How can a small helical protein hold on to a surface where oily side chains from strands and helices lie beside polar loops and charged groups? Whatever it covers must give up contact with water and needs a suitable partner in return. The surface here belongs to V-type ATP synthase subunit F from Candidatus Nanohaloarchaea, and the binder is a 63-residue minibinder. All structures and outcomes described here are model predictions, and none comes from an experiment.

Target sequence: MRSIATLGTKDFNLGFKLAGVDKTYTDTSEFEQILDEGRHGILVVQGDTYQELPGRLRERADSSAEPVVVPLSEEAESERLDRKIKQAIGTDITE

Starting binder: SLSPAERMRRMVGDLIRLFEAFEAGDEAEIERIAEEYARLDDPFKDFILTAADIMIEKLRRRR

Each step mutates the best design so far and is compared with it.

What does E23M/D53E do to the starting design? Binder Glu23, in helix 1, forms a salt bridge with target Arg2, while Asp53 in helix 3 has no lasting partner. The predicted effect is strongly negative. Neither new residue holds a contact, and binder Leu15 loses target Ile42. The missing salt bridge is a plausible cause, though the two mutations are not separated.

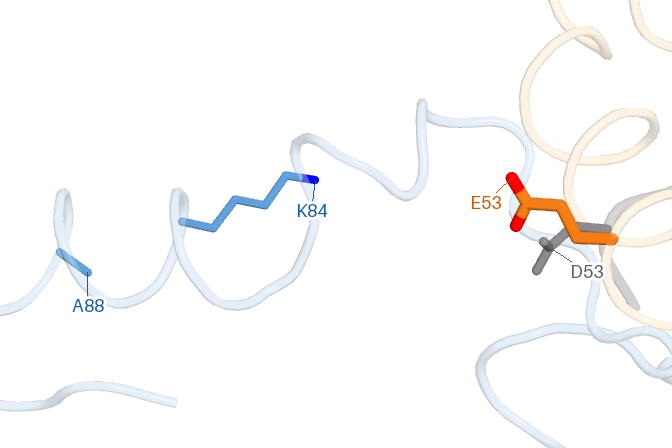
D53E near target Lys84 and Ala88, with the old side chain in gray, the new one in orange and target residues in blue. Each close-up shows one of several predicted models, with close polar atoms joined by dashes; a bond that most other predictions lack is treated as absent in the text.

How does I16H/T50L fare? Binder Ile16 in helix 1 rests against target Ile4, and Thr50 in helix 3 only grazes target Leu81. The pair is predicted to be advantageous and is carried forward. His16 keeps just a light touch on Ile4, but Leu50 settles onto target Val70 and Pro71. Covering this nonpolar strand may explain the gain, although His16 could contribute.

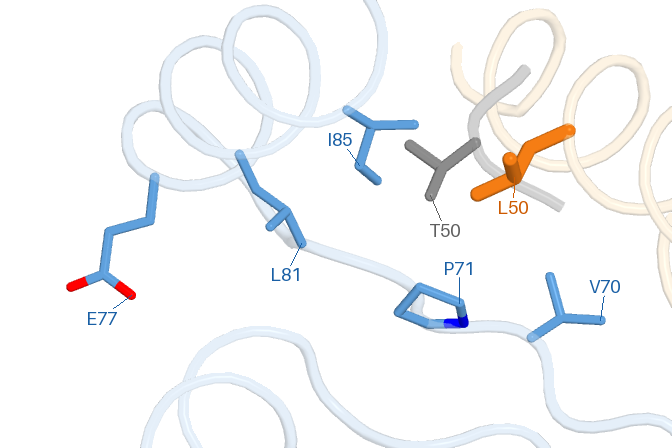
T50L with target Val70, Pro71 and Leu81.

What follows from M8I/D46E/F47K/D53E? Binder Met8 lies on target Gly15, Phe16 and Ala19, and binder Phe47 covers target Val44, Val70, Pro71 and Leu72. Asp46 sits near the target's like-charged Asp82, while Asp53 is free. This step is predicted to be severely damaging, and the binder can no longer be placed reliably. Putting lysine's charge into a hydrophobic patch is one likely cause.

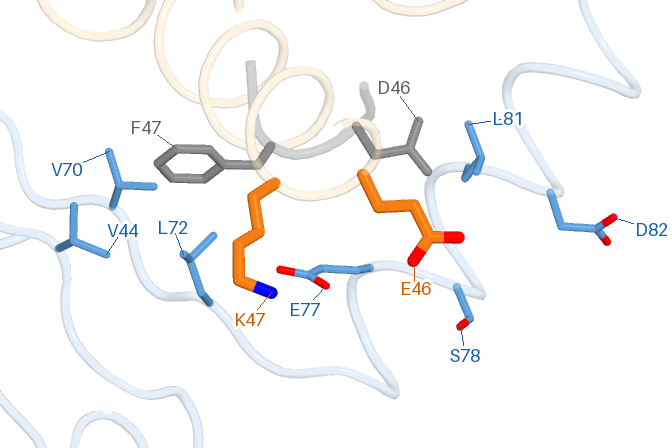
F47K and D46E with target Val44, Val70, Leu72 and Asp82.

And V12K/F19M/F47H/L50G? In helix 1, binder Val12 meets target Phe16, Ala19 and Val21, and binder Phe19 meets target Arg2, Gly41 and Ile42. In helix 3, Phe47 and Leu50 share target Val70 and Pro71. The predicted effect is sharply negative. No dependable arrangement emerges, perhaps because both helices give up hydrophobic surface at once.

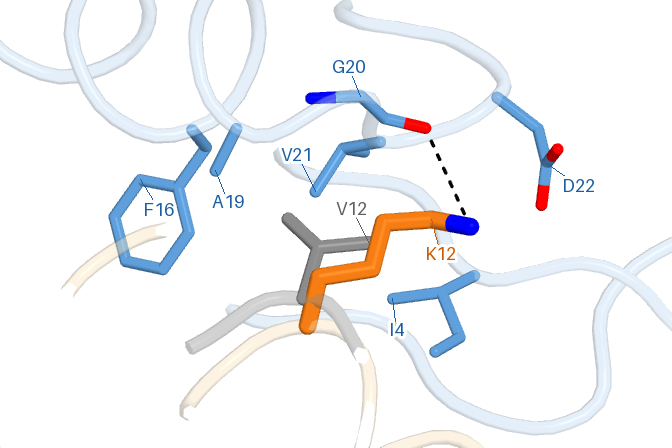
V12K with target Phe16, Ala19 and Val21.

Where does D46E/L50P lead? Binder Asp46 is close to target Asp82, and Leu50 lies over target Val70 and Pro71. Here the predicted effect is negative. Glu46 gains a salt bridge to target Arg80 but presses against the target's like-charged Glu77, and Pro50 holds nothing. The binder shifts, bringing its N-terminal end to target Gln87 and Ala88, while its Leu15 leaves Ile42 and its Phe47 leaves Pro71. Proline probably distorts helix 3 as well as removing leucine's packing.

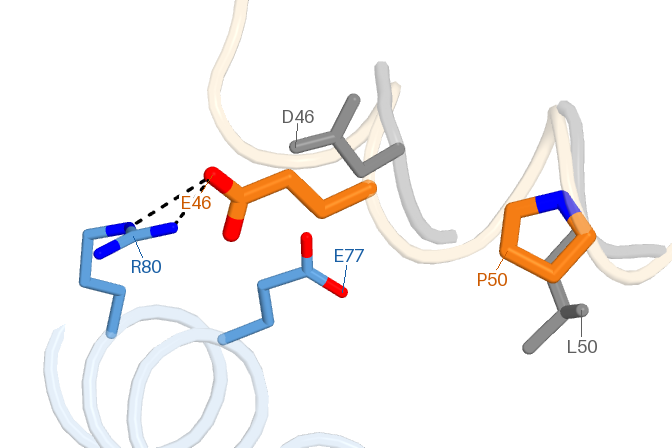
L50P and D46E with target Glu77 and Arg80, the old binder laid onto the new pose.

What comes of L15Y/F22L/F47M/L50Y? Binder Leu15 touches target Ile4 and Ile42, Phe22 touches target Val68, and Phe47 and Leu50 cover the target strand around Val70. The combination is predicted to be highly damaging, leaving the binder's position uncertain. The new side chains are still largely hydrophobic, which suggests that shape matters too.

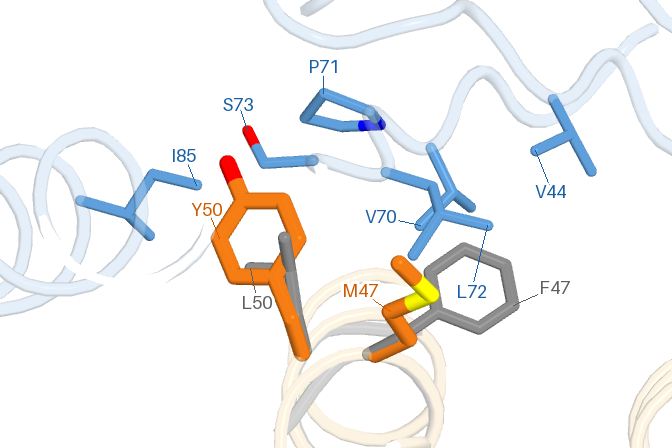
L50Y and F47M with target Val44, Val70, Pro71 and Leu72, the variant laid onto the earlier design's pose.

How does the binder respond to M11L/F19Y/D53A/I54F? Its Met11 contacts target Phe16, its Phe19 target Arg2, Gly41 and Ile42, and its Ile54 target Val70; Asp53 has no regular partner. The predicted effect is positive, making this the best design so far. Leu11 and Phe54 keep the same partners, Tyr19 trades Arg2 for target Ser3, Ala53 reaches target Ile85, and binder Phe22 adds target Ala65. Broader nonpolar packing may be responsible, but no single mutation can take the credit.

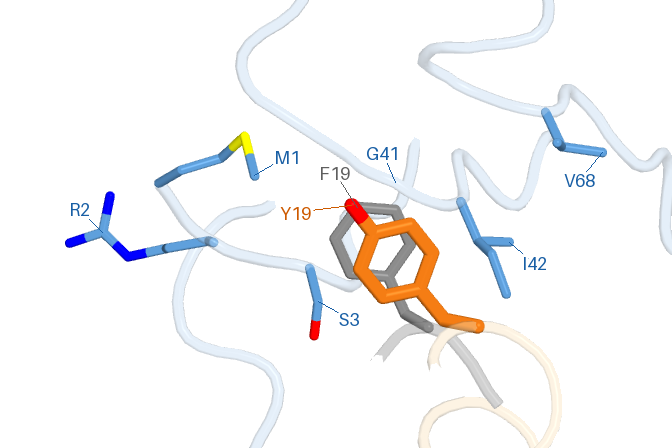
F19Y with target Arg2, Ser3, Gly41 and Ile42.

What about L11Y/L15Q/K45I/L49I? Binder Leu11 leans on target Phe16, and Leu15 on target Ile4 and Ile42. In helix 3, Lys45 skims target Glu95 and Leu49 meets target Ile85 and Ile93. A large negative effect is predicted, with no trustworthy placement. Among several possible causes, polar glutamine seems a poor partner for the isoleucines facing position 15.

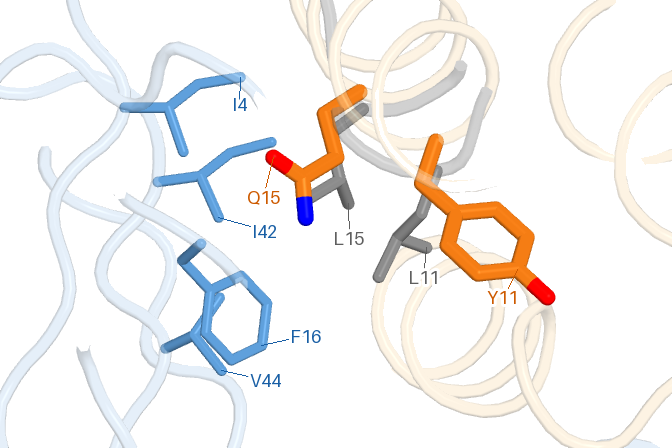
L15Q and L11Y with target Ile4, Phe16 and Ile42.

What happens with L40G/K58R? Binder Leu40 is a loop residue with no stable target contact. Lys58, late in helix 3, hydrogen-bonds to the backbone of target Asp62 and Ser64 and lies along Ser64, Ala65 and Val68. The step is predicted to be advantageous, and both mutations stay. Arg58 keeps those bonds and adds the backbone of target Ala61, though its packing narrows to Ala65. Its branched, donor-rich tip plausibly suits clustered carbonyls. Gly40 makes no steady contact but might ease the loop's turn.

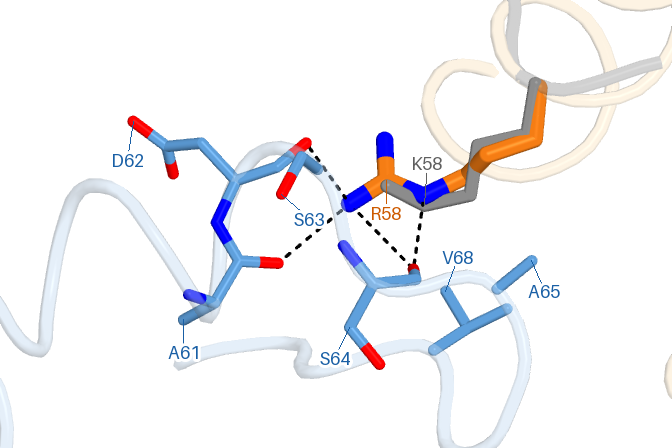
K58R with target Ala61, Asp62, Ser64 and Ala65.

How does L15F/F47E turn out? Binder Leu15 sits against target Ile4 and Ile42, and Phe47 against target Val44, Val70, Pro71 and Leu72. The pair is predicted to be very damaging, and no convincing complex results. Burying glutamate among nonpolar groups should be costly, and phenylalanine may crowd position 15.

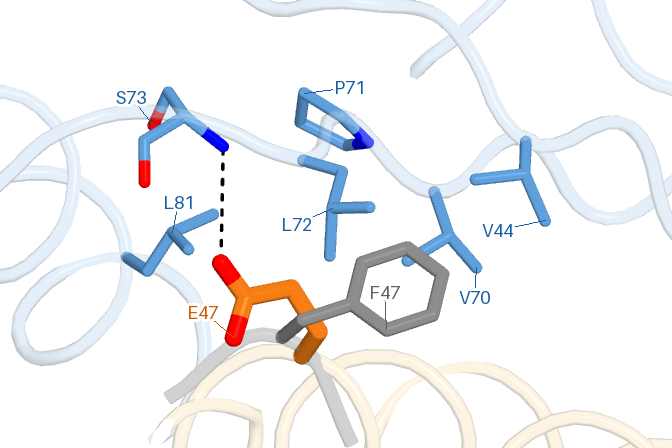
F47E with target Val44, Val70, Pro71 and Leu72.

What is the effect of A34Y/F44W/A52D/R58A? Binder Ala34 in helix 2 brushes target Ile93, loop residue Phe44 rests on target Leu72, Ala52 is unengaged, and Arg58 bonds to the target backbone. The predicted effect is strongly negative. Ala58 still touches target Ala65 but loses the hydrogen bonds, Trp44 scarcely reaches Leu72, and Tyr34 and Asp52 find no partner. Binder Phe47 also slips off target Pro71. Both lost bonds and looser packing may contribute.

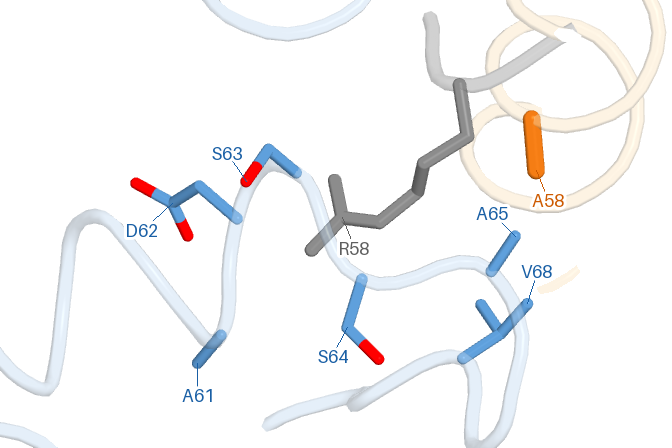
R58A with target Ala61, Asp62, Ser64 and Ala65.

And A51Y/A53F? These binder alanines in helix 3 now contact target Val70 and Ile89, respectively. Replacing them is predicted to be severely damaging. The pose is too uncertain to show contacts, but the rings may need more room than these close approaches allow.

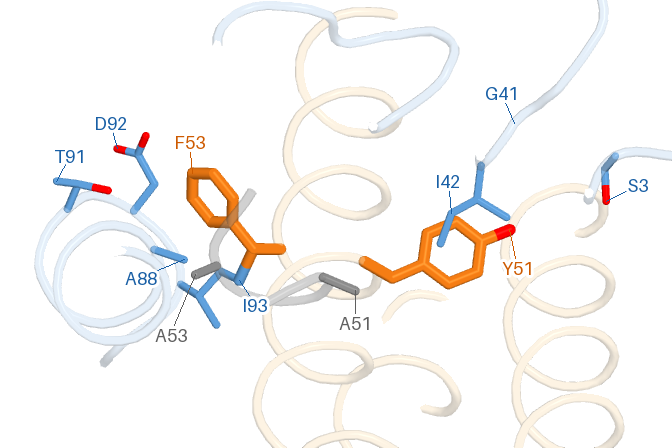
A51Y and A53F with target Gly41, Ile42, Ala88 and Ile93.

What does E57Y/R58N bring? Binder Glu57 has no persistent contact, whereas Arg58 bonds to the backbone of target Ala61, Asp62 and Ser64. The predicted effect is negative by a wide margin. Tyr57 grazes target Ala88 and Ile89, Asn58 retains only target Ala65, and binder Phe54 moves from target Val70 to Ala88. Asparagine can donate hydrogen bonds, but it is probably too short to reach where lysine and arginine do.

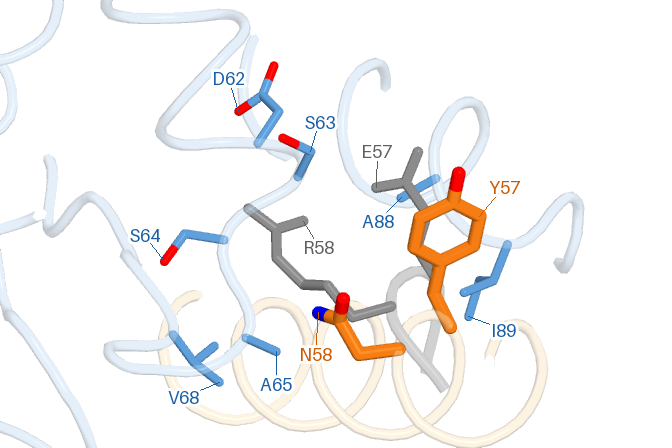
R58N and E57Y with target Asp62, Ser64, Ala65, Ala88 and Ile89.

How does L15K/A34P/A51K/F54N fare? Binder Leu15 covers target Ile4 and Ile42, Ala34 lightly touches target Ile93, and Ala51 and Phe54 share target Val70. The set is predicted to be highly damaging and yields no reliable pose. Charged and polar groups facing oily surfaces could explain this, as could a proline in helix 2.

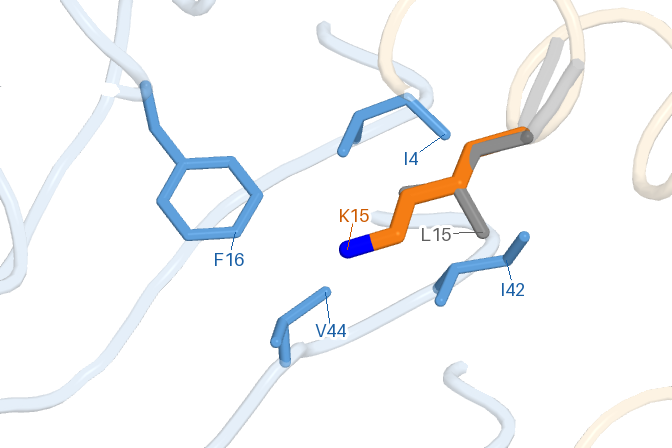
L15K with target Ile4, Phe16 and Ile42, the variant laid onto the earlier design's pose.

What follows from A51T/M55L? Binder Ala51 meets target Val70, and Met55, a turn further along, spans target Ile42 and Val68. The pair is predicted to be tolerated, with essentially no change, and is not carried forward. Thr51 keeps Val70 and Leu55 keeps Val68, although binder positions 55 and 15 both lose Ile42. These modest substitutions apparently preserve enough packing.

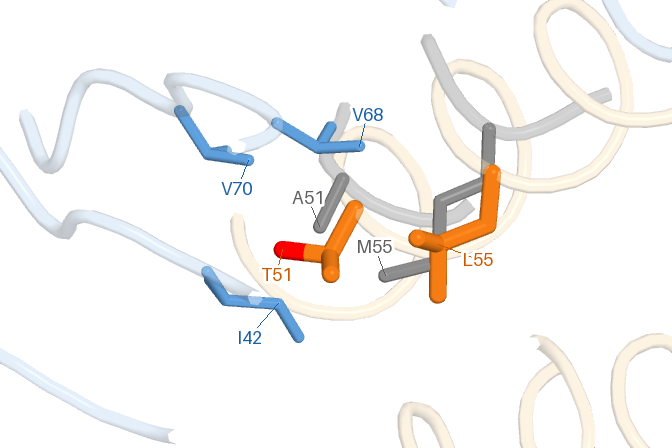
M55L and A51T with target Ile42, Val68 and Val70.

Where does L11K/E31L lead? Binder Leu11 lies against target Phe16, while Glu31 in helix 2 just reaches target Ile93. The predicted effect is strongly negative, and the binder finds no well-defined position. Lysine may be ill suited to a spot that accepts methionine or leucine, though a role for Leu31 cannot be excluded.

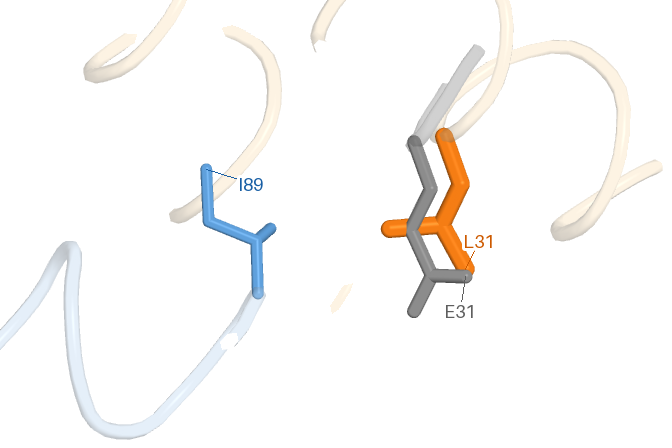
E31L with target Ile89.

Which design is best overall? It carries M11L/I16H/F19Y/L40G/T50L/D53A/I54F/K58R, whose combined predicted effect relative to the start is strongly positive. Its interface is modelled with confidence, and in it binder His16 hydrogen-bonds to target Ser3 while resting on Ile4.

Final binder: SLSPAERMRRLVGDLHRLYEAFEAGDEAEIERIAEEYARGDDPFKDFILLAAAFMIERLRRRR

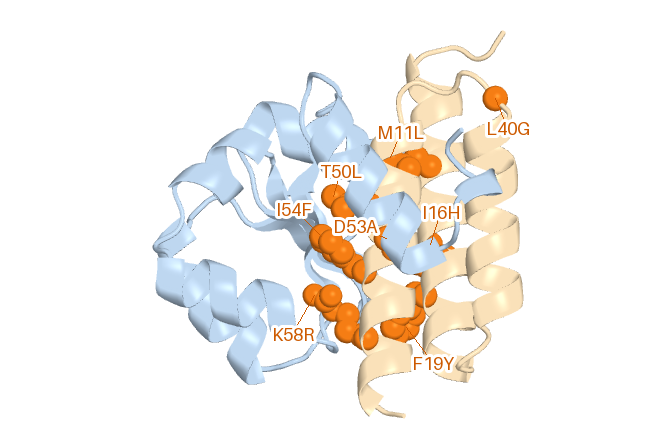
The whole final complex, with the target in pale blue, the binder in pale orange and side chains that differ from the start as orange spheres.

What, then, does this target want from a binder? The predictions favor a closely fitted hydrophobic face built from two helices. On helix 3, Phe47 and Leu50 cover the target strand around Val70 and Pro71, supported by a small residue at 51 and nonpolar ones at 54 and 55, while Leu49 and Ala53 meet target Ile85 and Ile89. On helix 1, Met8, Leu11 and Val12 surround target Phe16, Leu15 meets target Ile4 and Ile42, and an aromatic ring at 19 lies over target Gly41. At the polar edge, they favor a long hydrogen-bond donor at 58, arginine in the best design, for the target backbone around Asp62.

They disfavor designs with charges at binder positions 11, 12, 15, 47 or 51, bulky rings at 15, 51 or 53, glycine or proline at 50, a short side chain at 58, or the loss of Glu23. Because every step combines mutations, each of these preferences remains an inference.